# Swapping antibody side chains against a Chitinophaga T9SS domain protein

An arginine on one of the target's loops stood out at this site: the starting antibody surrounded it with hydrophobic side chains and met its charge with a glutamate. The target was a T9SS C-terminal target domain-containing protein from Chitinophaga, possibly a single domain of it.

Target sequence: MYCWSLLFFIHINVTDMQQLPANKGRVRIQVPSLAFEQGTVQCTIYDAQQMPVRMIPLEAGHVRGVYTLQLASLPSGEYTVQVKGQQLAVKLEH

Starting antibody Fv: VH: EVKLEESGGGLVQPGGSMKLSCVASGFTLNIYIVNWVRQSPEKGLEWVAEIMVLTSGDVTYYAESVKGRFTISSDKSKRSVYLQMNNLRAEDTGIYFCSLLVLDNDYWGQGTLVTVSS VL: QAVVTQESALTTSPGETVTLTCRSSTGIVDDKHYVNWVQEKPDHLFTGLIGGTDHRVPGVPARFSGSLIGDKAALTITGAQTDDEAIYFCALTIKDTMVFGGGTKLTVL

Co-folded model of the target and the binder:
Amino acid sequence: MYCWSLLFFIHINVTDMQQLPANKGRVRIQVPSLAFEQGTVQCTIYDAQQMPVRMIPLEAGHVRGVYTLQLASLPSGEYTVQVKGQQLAVKLEH
Amino acid sequence: EVKLEESGGGLVQPGGSMKLSCVASGFTLNIYIVNWVRQSPEKGLEWVAEIMVLTSGDVTYYAESVKGRFTISSDKSKRSVYLQMNNLRAEDTGIYFCSLLVLDNDYWGQGTLVTVSS
Amino acid sequence: QAVVTQESALTTSPGETVTLTCRSSTGIVDDKHYVNWVQEKPDHLFTGLIGGTDHRVPGVPARFSGSLIGDKAALTITGAQTDDEAIYFCALTIKDTMVFGGGTKLTVL
Repeated sequence: MYCWSLLFFIHINVTDMQQLPANKGRVRIQVPSLAFEQGTVQCTIYDAQQMPVRMIPLEAGHVRGVYTLQLASLPSGEYTVQVKGQQLAVKLEH
Repeated sequence: EVKLEESGGGLVQPGGSMKLSCVASGFTLNIYIVNWVRQSPEKGLEWVAEIMVLTSGDVTYYAESVKGRFTISSDKSKRSVYLQMNNLRAEDTGIYFCSLLVLDNDYWGQGTLVTVSS
Repeated sequence: QAVVTQESALTTSPGETVTLTCRSSTGIVDDKHYVNWVQEKPDHLFTGLIGGTDHRVPGVPARFSGSLIGDKAALTITGAQTDDEAIYFCALTIKDTMVFGGGTKLTVL
């Protein structure tokens, strides 16, 4: 009984995430599941070598789950955004 | 090329019901948003309802003027979104458009006319 | 209830730069409002121009640009053309609702 509930929650963690278009120095992400969360959720940015380079608190509850990440201080390139155990490859351009 | 087509409009008496359809094609993403928007001479453009279509399930929102009377839904296999309109009133008269928002690209259909009149 | 306000009418000439604005009764317009700009031509032909404040929809001419200016959203047409004569609407997402402005009728003489 309880194992089924746990497995169901594990499958829910396969959530929809995507990168939206943004002007240079910004990365916009959409994390729809955060519309149903409360409080602050940690967003971690990893570089191409998988080293953490930013930790950004996101205020949950945004309708549509859209967040703008101000990453102008990072070089152009590919990064990994991690939120709630899910990862998204994003491209940052200046 | 993204394309949208609304259908299902027509003449209906007050208190009646009607179901609108919006068929969307030309995109392959898992996250997209469809809005129903109506236009009338008296009120201009008025947002009616939104559905965010997700792999994990749909999220819906409604204008206060239609809550409890209108229901937005999707059929992912048909790339279709529906607006079920119940207990229609004269002020619901207008041209109903579906719009598709995908990666911040906003696409609009041609509209379908709904007339609520005795 | 939130009210979105646009200029009712503007007149420009071919080749001129014109800026349309979009203001919210609730305060400063920013990226959390997911500003959209839509063009209406006869008969009820709507074309999305800008989404997410400043993202130009594919196929929209580069003379159209979106921005935030002061407390408002703005649509700028750089080098207006006669076929830009149309009604332009902005839409803001405020909390869990979308609100359209009244539209700006742009005349190009």

Every structure and outcome here was computed, so each statement about binding is a prediction rather than a measurement. In each trial, a script made swaps in the best design so far, the template. Antibody residues are marked VH or VL, and numbering runs sequentially along each chain.

## Trial 1: VH M52Q

VH M52Q, in CDR-H2, was predicted to impair binding. Methionine had rested against target P32 and R64. Glutamine traded that for a hydrogen bond to the backbone of target V63, apparently a poor substitute for nonpolar packing. The template stayed.

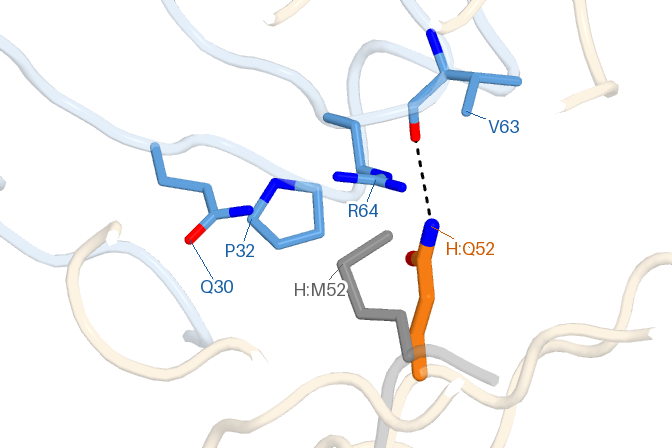
VH M52Q, with the old side chain gray, the new one orange, and target Q30, P32, V63 and R64 blue. Here and below, any dashes link polar atoms that lie close in one sampled model; the text follows the consensus of the predictions, so the two can differ.

## Trial 2: VH L54S

In the same loop, VH L54S was expected to help, and it entered the template. Leucine had leaned on target D16 and P32. Serine kept the proline contact and hydrogen-bonded to D16, joining VH T55 and S56 around that acid. A hydroxyl probably suited the carboxylate better than a hydrocarbon did. Nearby, VH I31 gained contacts with target Q18 and Q30, and VH S56 with target S33.

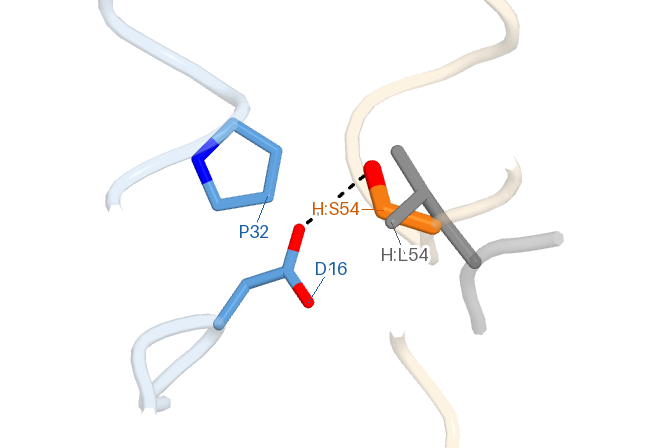
VH L54S beside target D16 and P32.

## Trial 3: VH L101R and VL D31T

Together, VH L101R and VL D31T were expected to hurt, and both were dropped. The CDR-H3 leucine had grazed target R64, while arginine found no lasting partner. In CDR-L1, threonine gave up the aspartate's salt bridge to target R26. That loss was a plausible cause, though neither swap was tried alone.

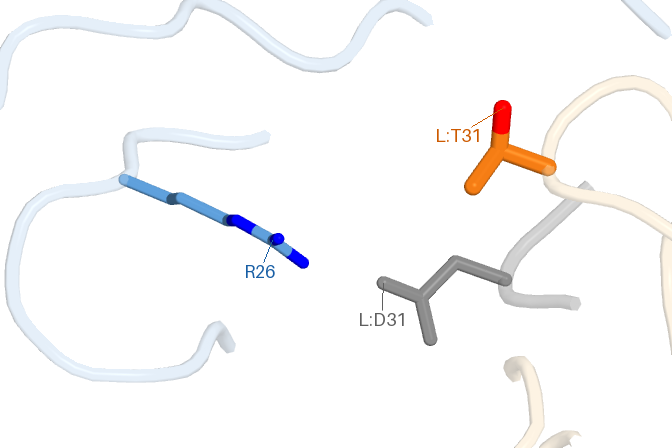
VL D31T beside target R26.

## Trial 4: VL H55Y

The CDR-L2 swap VL H55Y was predicted to impair binding severely and was discarded. Both rings lay against target P21, and nothing was lost elsewhere, so the contacts did not explain the drop.

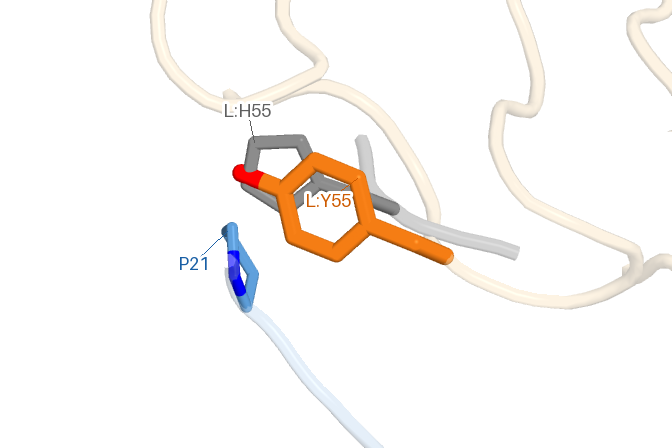
VL H55Y beside target P21.

## Trial 5: VL H55F

VL H55F was also expected to hurt badly, so histidine stayed. Phenylalanine still met target P21, though VH I31 lost its backbone hydrogen bond to target Q18. Since both larger rings fared poorly, histidine's size or ring nitrogens may have mattered.

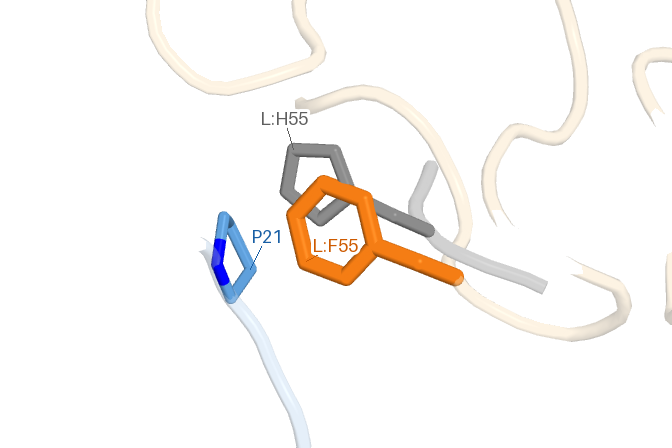
VL H55F beside target P21.

## Trial 6: VH S54R and VH D104R

Combining VH S54R with VH D104R was predicted to impair binding greatly, and neither was kept. Serine had hydrogen-bonded to target D16, while the CDR-H3 aspartate had touched target P21 and formed a salt bridge with target R28. The new complex could not be modelled reliably. Repulsion from R28 was conceivable, but either swap could have been responsible.

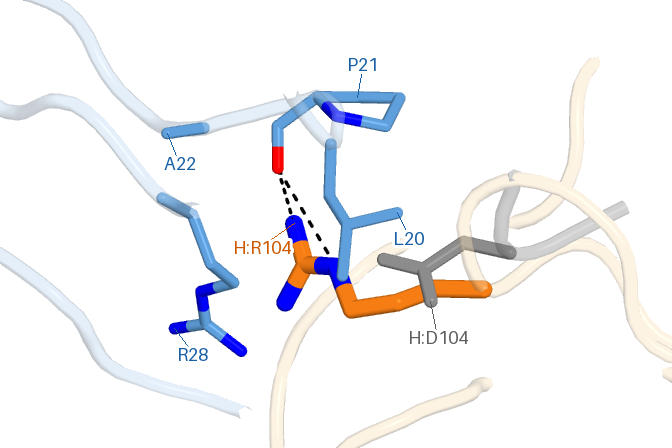
VH D104R with target L20, P21, A22 and R28.

## Trial 7: VH S54K

On its own, VH S54K was expected to hurt greatly, leaving the template unchanged. Lysine reached target P32 but formed no salt bridge with target D16. The serine's hydrogen bond to that acid vanished, as did one from VH T55. A long side chain seemingly disturbed the loop's fit despite its complementary charge.

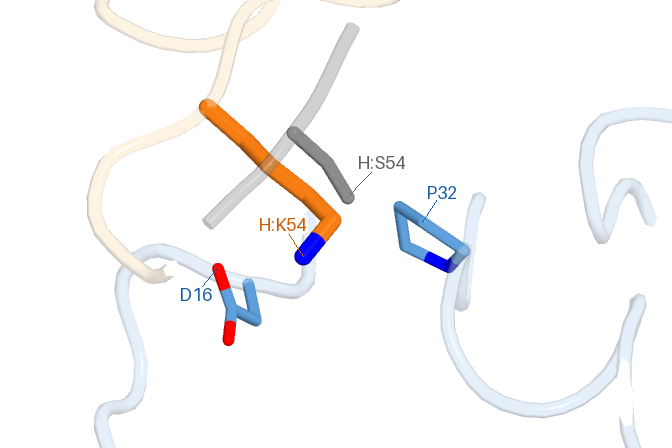
VH S54K near target D16 and P32.

## Trial 8: VL T93M and VL D96N

The CDR-L3 pair VL T93M and VL D96N was predicted to improve binding, and both joined the template. Threonine had only skimmed target V63 and R64, whereas methionine settled against R64. VL position 96 brushed V63 before and after. Packing along the arginine's long side chain may have supplied the gain, but the swaps were never separated.

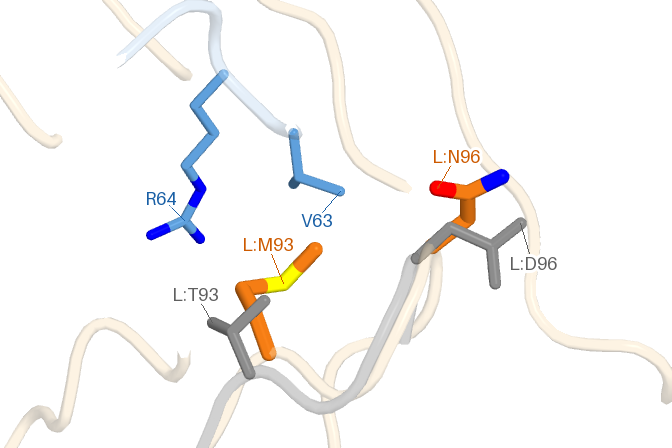
VL T93M and VL D96N with target V63 and R64.

## Trial 9: VH D106E

VH D106E left predicted binding about the same and was not adopted. Neither acid at this CDR-H3 position held a contact with the target, so the extra length presumably mattered little.

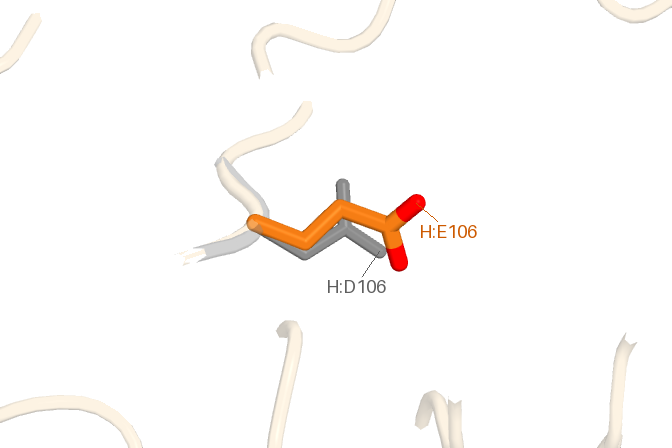
VH D106E, with no target residue close enough to draw.

## Trial 10: VL M98E

With VL M98E, in CDR-L3, expected binding hardly moved, and the template stood. Methionine and glutamate both just grazed target R64. The added negative charge produced no salt bridge.

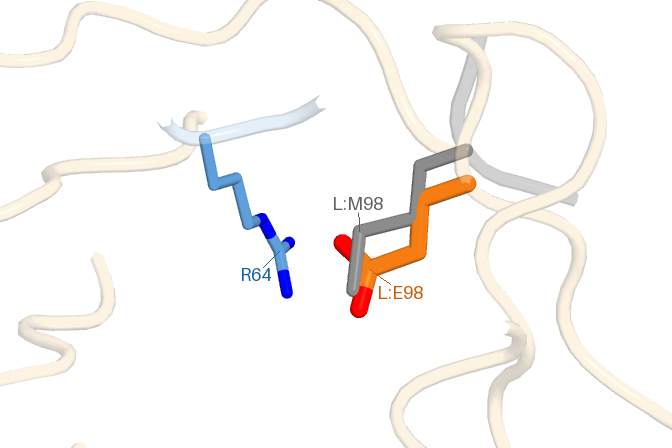
VL M98E near target R64.

## Trial 11: VH L29N and VL H55Y

Pairing VH L29N with VL H55Y was predicted to make little difference, so the pair was set aside. In CDR-H1, asparagine turned leucine's faint touch on target Q18 into a hydrogen bond, while the tyrosine remained against target P21. Given trial 4, a gain and a penalty may have cancelled.

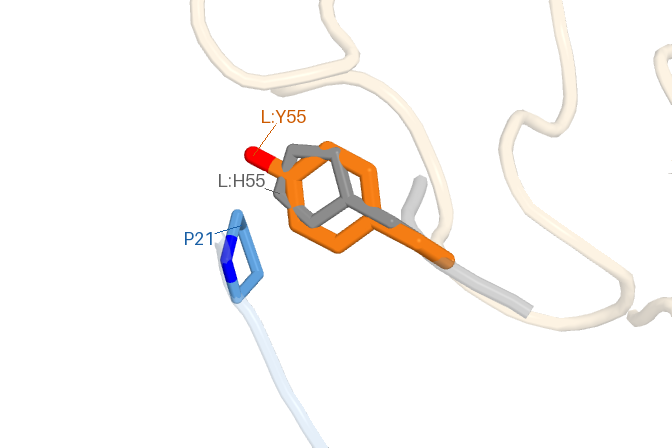
VL H55Y next to target P21.

## Trial 12: VH S54K

Retried on the updated template, VH S54K was again predicted to impair binding sharply and was rejected. Lysine now lay against both target D16 and P32, but still lacked serine's hydrogen bond. As in trial 7, VH I31 lost target Q30 and VH S56 lost target S33. Merely reaching the acid appeared insufficient.

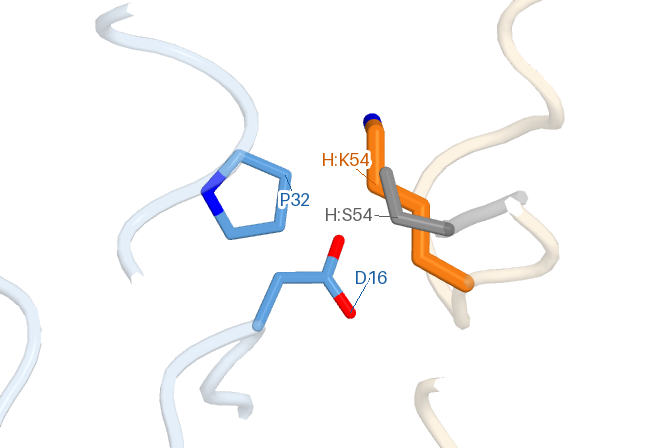
VH S54K with target D16 and P32.

## Trial 13: VH L29N

Alone, VH L29N was expected to help, and it became part of the template. The amide again hydrogen-bonded to target Q18, which leucine had scarcely reached, and no other contact changed. This pointed to the polar pairing as the benefit and supported the idea that VL H55Y had masked it.

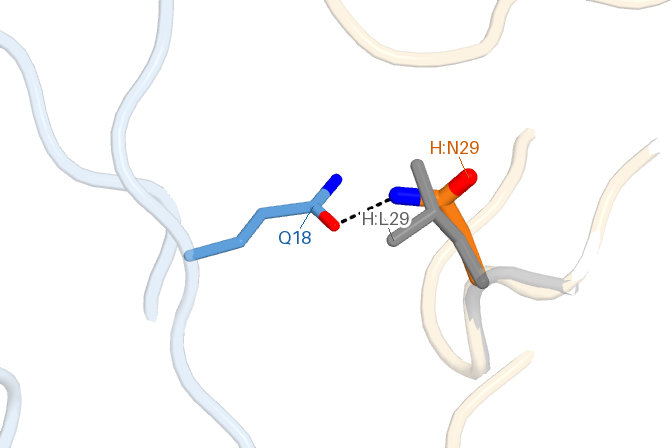
VH L29N beside target Q18.

## Trial 14: VL D54S

VL D54S, in CDR-L2, was predicted to be roughly neutral and was not retained. In the starting design, this aspartate had bonded to target N23 and R26. In the current template it only brushed N23, as serine did, so there was probably little to lose.

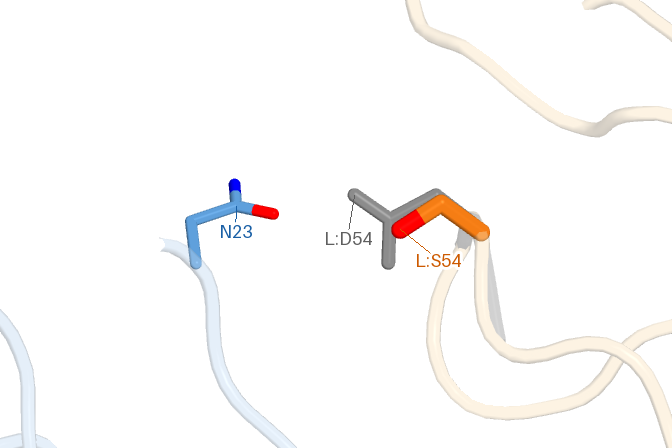
VL D54S near target N23.

## Trial 15: VH M52Y

VH M52Y was expected to hurt, and methionine remained. Tyrosine preserved the packing on target P32 and R64 and added hydrogen bonds to target Q30 and the R64 backbone. However, VH E50 lost its packing against R64, and VH S56 against target S33. As with glutamine, new hydrogen bonds seemed not to repay lost packing.

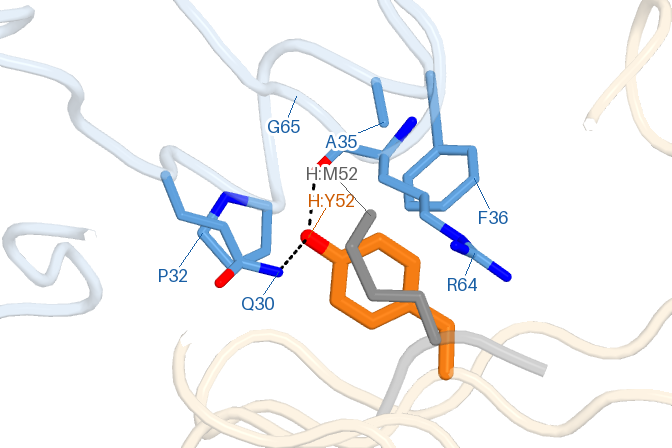
VH M52Y among target Q30, P32, A35, F36, R64 and G65.

## The final design

The best design came from trial 13 and carried VH L29N, VH L54S, VL T93M and VL D96N. Together, these swaps were predicted to improve binding greatly over the start, with a confidently modelled interface.

Final sequence: VH: EVKLEESGGGLVQPGGSMKLSCVASGFTNNIYIVNWVRQSPEKGLEWVAEIMVSTSGDVTYYAESVKGRFTISSDKSKRSVYLQMNNLRAEDTGIYFCSLLVLDNDYWGQGTLVTVSS VL: QAVVTQESALTTSPGETVTLTCRSSTGIVDDKHYVNWVQEKPDHLFTGLIGGTDHRVPGVPARFSGSLIGDKAALTITGAQTDDEAIYFCALMIKNTMVFGGGTKLTVL

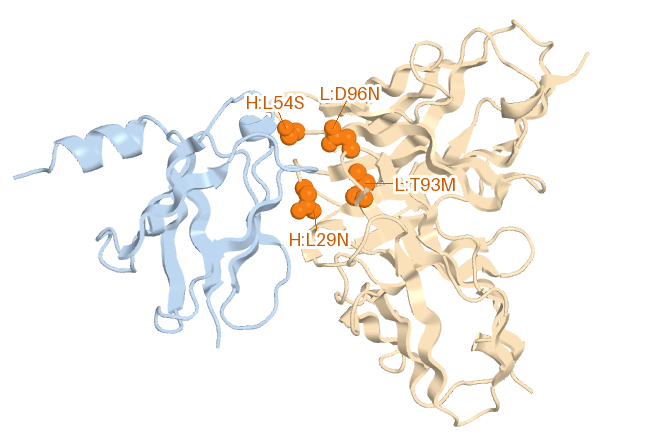
The final complex, with the target pale blue, the binder pale orange and the changed side chains as orange spheres.

## What this target wants

The predictions favored compact, neutral hydrogen-bonding partners for target D16 and Q18: VH S54, T55 and S56 around the acid, and VH N29 at the glutamine. Hydrophobic VH I31 and M52 covered target P32. Target R64 sat among nonpolar VH I33, VH M52 and VL M93, with VH E50 answering its charge. Acids also met the other arginines, VH D104 at target R28 and VL D31 at target R26, though neither was tested alone. Against target P21, histidine was preferred at VL 55.

The models argued against lysine at VH 54, tyrosine or phenylalanine at VL 55, and sacrificing packing for hydrogen bonds at VH 52. More tentatively, they argued against removing the acids paired with target R26 and R28.